The starting design is a 63-residue helical minibinder, and its target is a PIN domain ribonuclease of the VapC toxin family, from Cytophagales.

Target: MAKPINFLLDSNIWLERLLEQEKSEEVGQLLATVPAHQLGISDFSLHSIGVILFKLKRAELFNRFITDLFSEGNVMLYRLSVNEHVTMLDVSSRYNLDFDDSYQYQLTKRNGLEFVTFDSDFNRTDLMPLSPLTALELFRKL

Starting design: MRARRRSSRKLTPAEEARLDELERQEDKLAFAYLRAYGGRGGAIQLDKDPEFQRLDAEVDALQ

Folding the sequences together gives this model.
């Protein structure tokens, strides 16, 4: 029996859709195809999205986002435990990642996730980062 | 999905179109800053951007 794939979507993936940026449609296809419980967001990404949407005076959009993900969907919320933060310096130094990217790296590795991002910085890590289209292709093969 | 508060006055179709375009431009800037600096850093840099400041002033003028 094939092991289910669980995705962690980076902040820029969620905002691509929320702010209707150039690749909004391909993100939308991923979100419509993958069951919500196989999609994930970090607590860090959720906070970052909240900060940006409030700066744009779109708190109602943030409320709608929360409702869509967690009240109507079963999107997974990932966070590092206190102890899991301890190794962040090692990750940051090993791959020359800032704190934010190191946090996402740790969540991805410790939970056995597939990481979806537009950020090329993760190409220097041992992760195999996916675009939304590549993530969708992977999901459909299984 | 756009959930920005509407003006308290009735806008003409041309004003509505202008507001939509201004919001699109603000979104594009905010998205770029988030990608470069993250959420908190991006918000800080967005506030400093003269183009964002001009866009937001025009949005306020249409209210």
């Amino acid at each position: 029996m094939a092991k289910p794939i669980n995705f962690l979507l980076d902040s820029n993936i969620w905002l691509e859709r929320l702010l209707e940026q150039e690749k909004s449609e391909e993100v939308g296809q991923l979100l419509a195809t993958v069951p919500a419980h196989q999609l994930g967001i970090s607590d860090f990404s959720l906070h970052s999205i909240g900060v940006i949407l409030f700066k744009l005076k779109r708190a109602e959009l943030f409320n709608r986002f929360i409702t869509d993900l967690f009240s109507e969907g079963n999107v997974m919320l990932y966070r590092l435990s206190v102890n899991e933060h301890v190794t962040m310096l090692d990750v940051s130094s090993r791959y020359n990642l800032d704190f934010d990217d190191s946090y996402q790296y740790q969540l991805t590795k410790r939970n056995g996730l597939e990481f979806v991002t537009f950020d090329s910085d993760f190409n220097r890590t041992d992760l195999m980062p996916l675009s939304p289209l590549t993530a969708l292709e992977l999901f459909r093969k299984l | 999905m756009r959930a920005r508060r509407r003006s308290s006055r009735k806008l003409t179709p041309a004003e509505e179109a202008r507001l939509d375009e201004l919001e699109r431009q603000e979104d594009k800037l905010a998205f770029a800053y988030l990608r470069a600096y993250g959420g908190r850093g991006g918000a800080i840099q967005l506030d400093k951007d003269p183009e964002f400041q001009r866009l937001d002033a025009e949005v306020d003028a249409l209210q």

Nothing here has been made or tested in a lab, so every structure and binding effect is a prediction.

The binder's first helix lies along the target, with F31 against target N12, L15, E16 and Q21, and L34 against target S11, N12, L15 and I52. Binder R35 hydrogen-bonds to the backbone of target F118, while binder A30 and F52 rest on target L56. Salt bridges join binder D27 to target R58, binder D47 to target K55, and binder D56 and D60 to target K57. Each mutant is built on the incumbent, the best design so far, and compared with it. Swaps always name binder residues.

What does E23->I do in the first helix?

Result: The mutant scores about level with the starting design, which remains the incumbent. Glutamate only grazes target R58, and isoleucine does the same, so this charge seems to matter little. Binder L34 also loses its contact with target N12, at no evident cost.

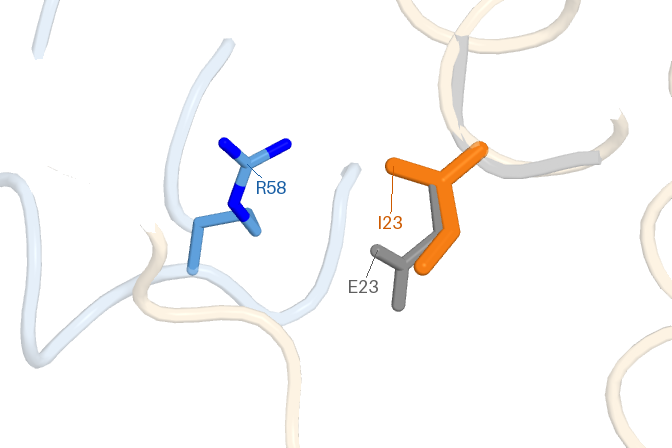
E23->I beside target R58, with the old side chain in gray, the new one in orange and the target's residues in blue. Here and below, any dashes link polar atoms that lie close in one sampled model; the text counts only contacts that most of the models share.

How does the design fare with R2->P, A30->L, F52->M and D60->S together?

Result: It scores far below the incumbent and cannot be placed reliably on the target. The swaps remove a like charge near target R58, but also alter both residues resting on target L56 and take away an acid paired with target K57. Crowding or lost charge pairing could be responsible, though no swap is isolated.

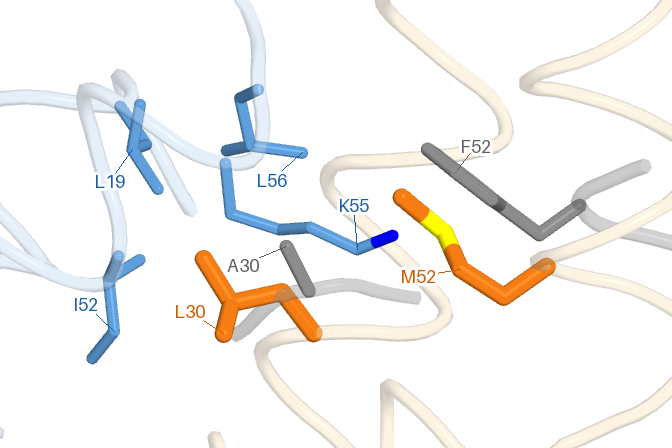
A30->L and F52->M with target L19, I52, K55 and L56.

What happens with R35->L alone?

Result: This swap is expected to hurt. Leucine still lies against target N12, as arginine does, but its side chain has no donor for the hydrogen bond to the backbone of target F118. That bond is probably the arginine's main contribution.

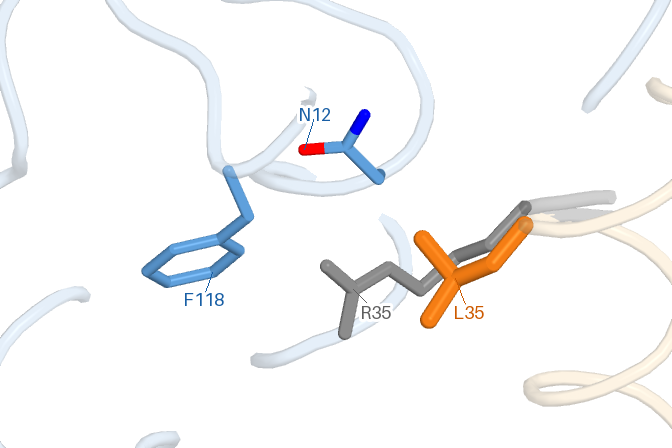
R35->L with target N12 and F118.

What is the effect of E23->K, R40->H and D56->E?

Result: The mutant scores above the starting design and becomes the incumbent, carrying all three swaps forward. Binder H40 settles against target V51, which the arginine only brushed. Binder E56 preserves the salt bridge to target K57, and binder K23 makes no lasting contact. A compact ring against valine is a plausible source of the gain, but the credit cannot be divided.

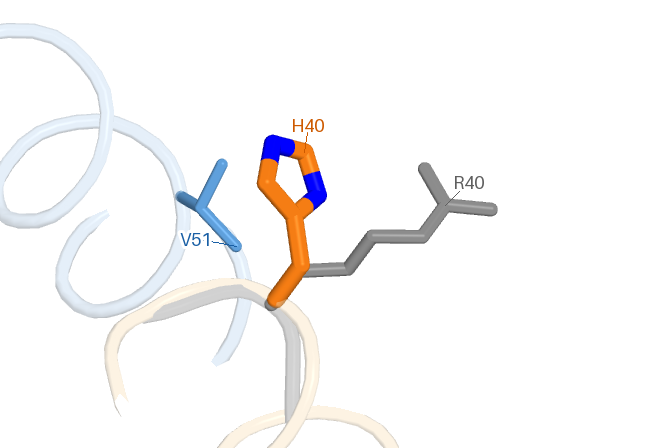
R40->H beside target V51.

Binder D27 sits by target L19 and R58. What follows from D27->M?

Result: Expect it to hurt badly. Methionine keeps the contact with target L19 and adds L53 and L56, and binder F31 now reaches L19 too. However, the salt bridge to target R58 is gone. Binder R35 also loses its bond to target F118, and binder L34 and D47 stop packing against target N12 and K55, respectively. Extra hydrophobic contact apparently cannot replace an acid that helps hold the helix in position.

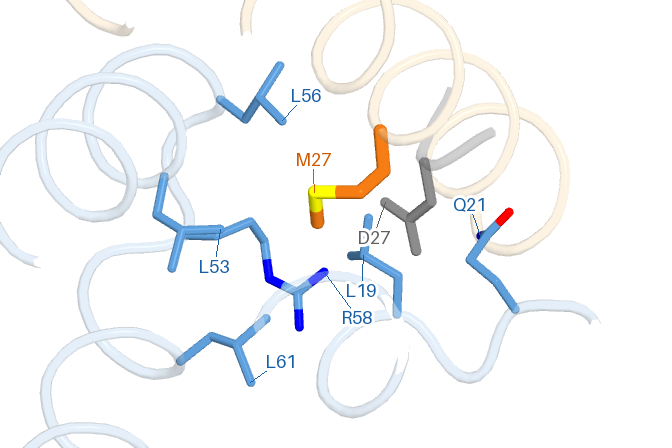
D27->M among target L19, Q21, L53, L56, R58 and L61.

How do R35->L, G38->F and F52->Y fare together?

Result: The score falls far below the incumbent's, and no dependable binding arrangement emerges. R35->L is already unfavorable alone. Here it comes with a bulky ring in place of a loop glycine that skims target D100, and a hydroxyl on the ring that meets target L56. Either addition might deepen the loss.

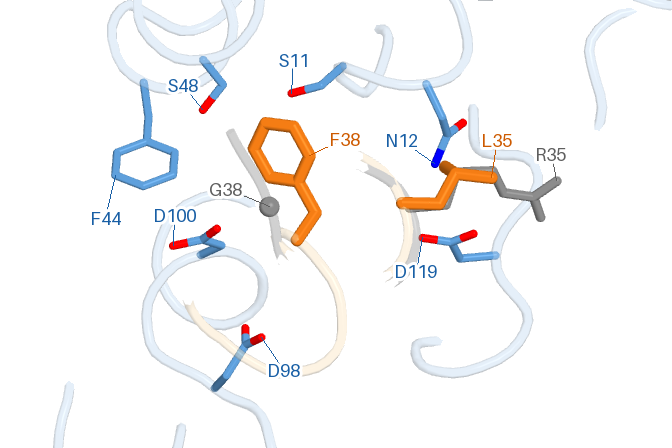
G38->F and R35->L, laid onto the earlier design's pose, near target S11, N12, F44, S48, D98, D100 and D119.

What about D27->P?

Result: Proline is expected to hurt severely, and the binder's placement becomes uncertain. Like methionine, it cannot pair with target R58. It also lacks the backbone NH that a helix needs, so it may distort the segment lying against target L19.

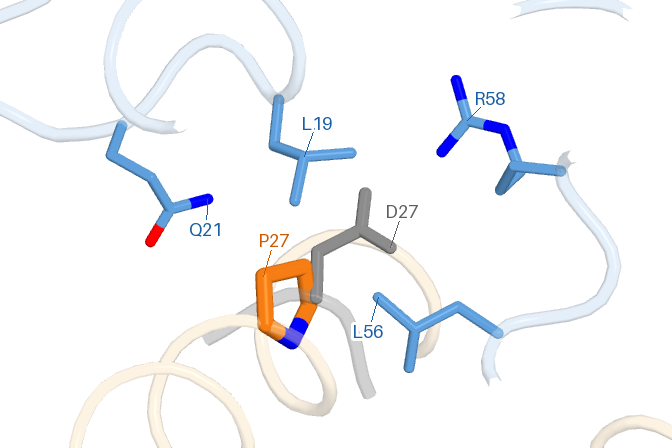
D27->P with target L19, Q21, L56 and R58.

In the second helix, what does A43->G change?

Result: The mutant scores below the incumbent. Alanine's methyl group rests against target K55, whereas glycine makes only glancing contact with target I52 and K55. Both the lost packing and glycine's tendency to loosen a helix could contribute.

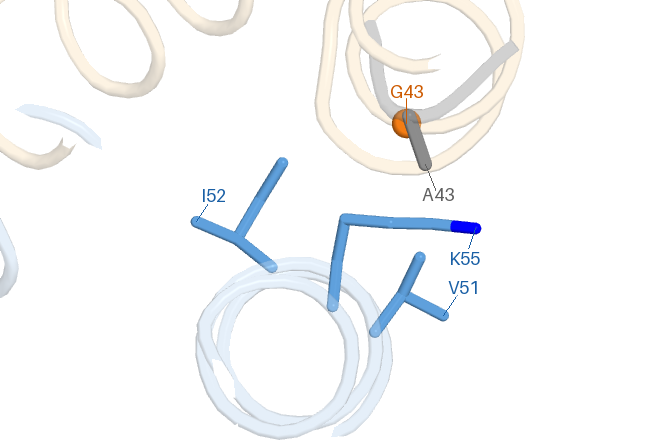
A43->G with target V51, I52 and K55.

Binder L46 lies at the edge of target K55. How does L46->E turn out?

Result: It scores far below the incumbent, with no trustworthy model of the complex. An acid near a lysine looks attractive, and the leucine's faint contact does not explain so large a loss. Leucine may instead support the binder's own fold.

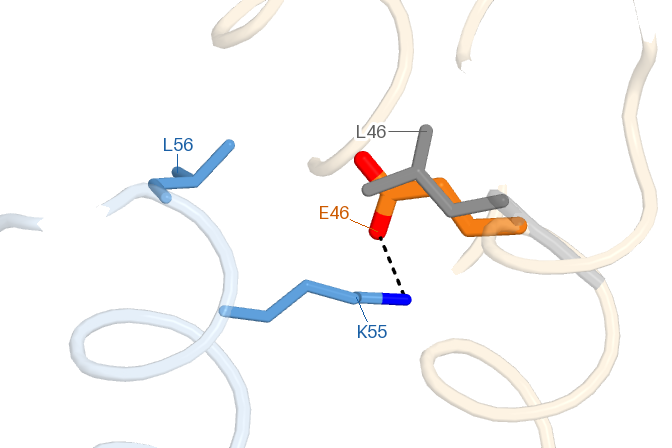
L46->E near target K55 and L56.

What comes of L34->H, in the middle of the interface?

Result: The swap is expected to help, and this mutant is the new incumbent. Histidine retains leucine's packing against target L15 and I52, gives up S11 and N12, and hydrogen-bonds to target S48. The backbone of binder G39 now bonds to S48 as well, and binder H40 reaches target H47, although binder D47 no longer packs against target K55. The pocket mixes hydrophobic side chains with a hydroxyl, which likely suits a ring that can both pack and hydrogen-bond.

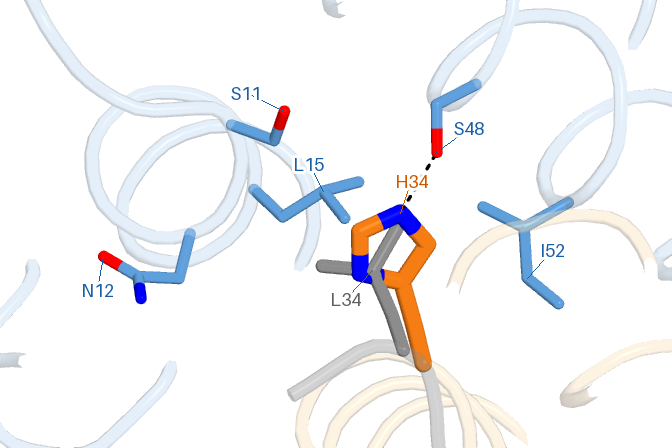
L34->H with target S11, N12, L15, S48 and I52.

Where do A3->V, E16->D, F31->Y and A32->K leave the design?

Result: It scores above the incumbent and replaces it, with all four swaps kept. Tyrosine holds phenylalanine's contacts with target L15, E16 and Q21, adds packing on target N12, and hydrogen-bonds to the N12 backbone and to target E16. Binder R35 also regains contact with N12. Binder positions 3, 16 and 32 have no persistent target contact before or after, so tyrosine is the likeliest contributor, though it is not tried alone.

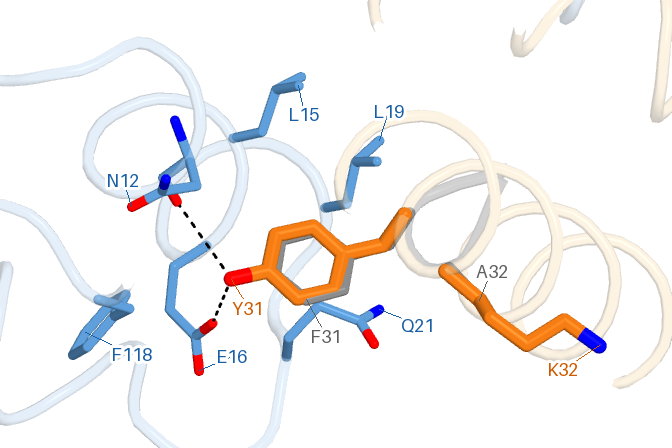
F31->Y and A32->K with target N12, L15, E16, L19, Q21 and F118.

What do R35->K, D47->N and E56->L do in combination?

Result: Together they are expected to hurt a great deal. Lysine keeps the positive charge but only brushes target N12, losing arginine's packing and backbone bond at target F118. Binder N47 packs against and hydrogen-bonds to target K55, and binder L56 lies against target K57, yet neither can form the earlier salt bridge. Simply touching these lysines may be a poor substitute for pairing with them, though the loss at position 35 could weigh as much.

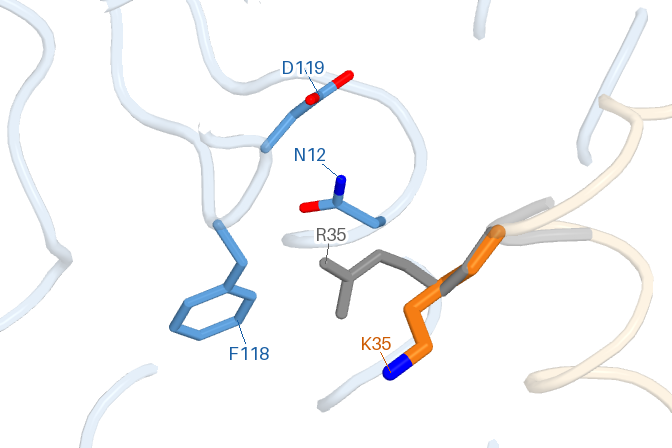
R35->K with target N12, F118 and D119.

How does a mutant with H34->N, R35->T, G39->F and D60->Q compare?

Result: It lands far below the incumbent, and the prediction finds no convincing fit. The original residues supply the hydrogen bonds to target S48 and F118 and a salt bridge to target K57. Asparagine offers less surface to target L15 and I52, threonine has much less reach than arginine, and phenylalanine may crowd S48. Their separate effects are unknown.

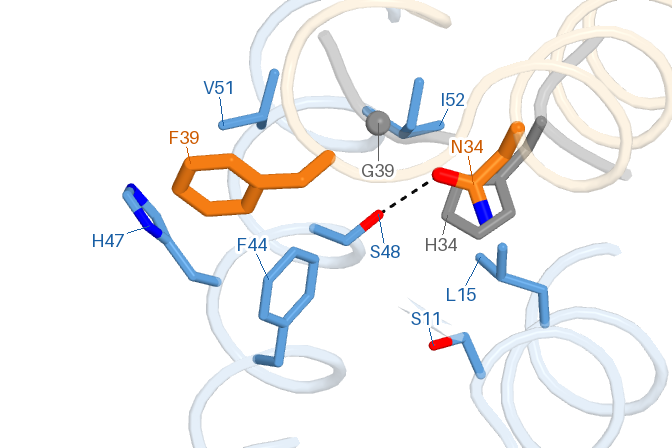
H34->N and G39->F with target S11, L15, F44, H47, S48, V51 and I52.

What is the outcome of D27->L, H34->S and G39->M?

Result: These swaps are expected to hurt heavily, leaving the binding geometry unresolved. Leucine removes the acid facing target R58, as the other replacements of binder D27 do. Serine is probably too small to fill histidine's place against target L15 and I52, while methionine adds bulk where the binder's backbone approaches target S48.

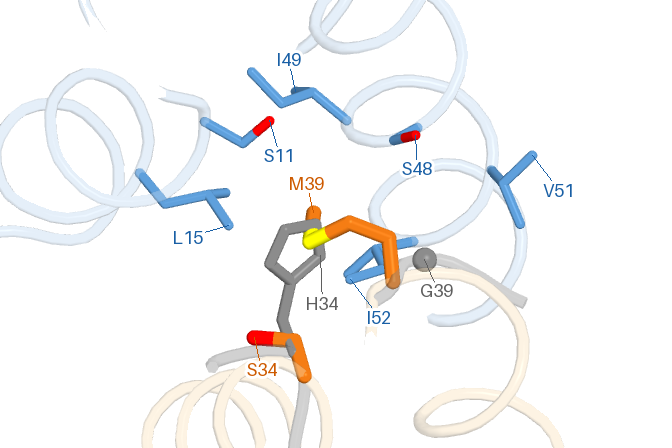
G39->M and H34->S with target S11, L15, S48, I49, V51 and I52.

What if H34->S comes with A30->Y and E56->D?

Result: This mutant scores far below the incumbent too, with no credible docked structure. Aspartate at binder position 56 pairs with target K57 in the starting design, making it the least suspect change. Tyrosine may not fit where alanine meets target L56, and serine removes the ring beside target L15, I52 and S48.

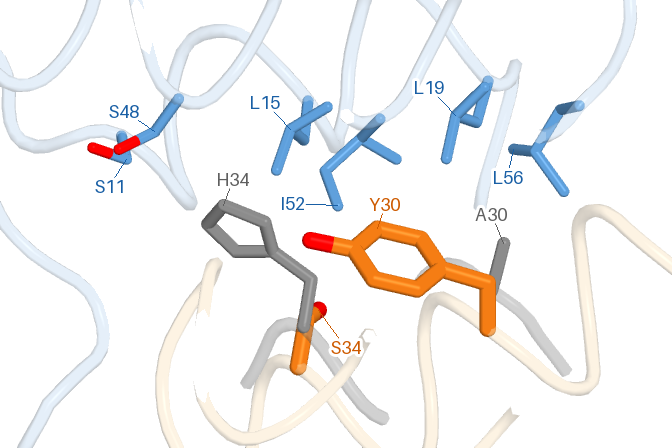
A30->Y and H34->S with target S11, L15, L19, S48, I52 and L56.

How do H34->I, R35->F, G39->W and H40->L affect the design?

Result: The score drops far below the incumbent's, and the model cannot settle on how the proteins meet. The hydrophobic replacements remove the side chains that bond to target S48 and F118, along with the ring against target H47 and V51. Tryptophan may also obstruct the backbone's approach to S48. The blame cannot be assigned to any one swap.

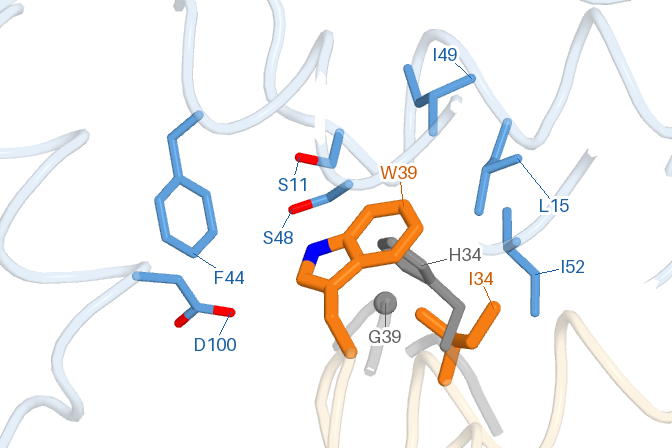
G39->W and H34->I with target S11, L15, F44, S48, I49, I52 and D100.

The best design overall carries A3->V, E16->D, E23->K, F31->Y, A32->K, L34->H, R40->H and D56->E. It scores far above the starting design, and its interface is predicted with confidence.

Final design: MRVRRRSSRKLTPAEDARLDELKRQEDKLAYKYHRAYGGHGGAIQLDKDPEFQRLEAEVDALQ

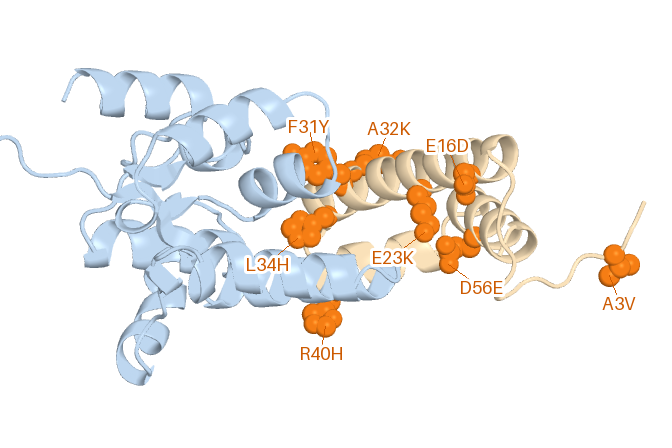
The whole final complex, with the target in pale blue, the binder in pale orange and the side chains that differ from the start as orange spheres.

Against this target, the predictions favor a first helix whose side chains combine packing with polar bonds. Binder position 34 suits histidine, against target L15, I52 and S48. Position 35 suits arginine, which reaches the backbone of target F118, and position 27 suits aspartate, paired with target R58. Tyrosine at position 31, bonding to target N12 and E16, and histidine at position 40, against target H47 and V51, also appear favorable, though both arrive with other swaps.

Around this core, the predictions favor keeping binder A43 against target K55 and leucine at binder position 46. On the weaker evidence of combined swaps, they also favor acids at binder positions 47, 56 and 60 facing target K55 and K57, binder F52 on target L56, and small residues at binder positions 30, 38 and 39. The changes to avoid are trading salt bridges or hydrogen bonds for hydrophobic contact, adding bulk where the binder's backbone comes close to the target, and putting proline or glycine in place of a helical contact residue.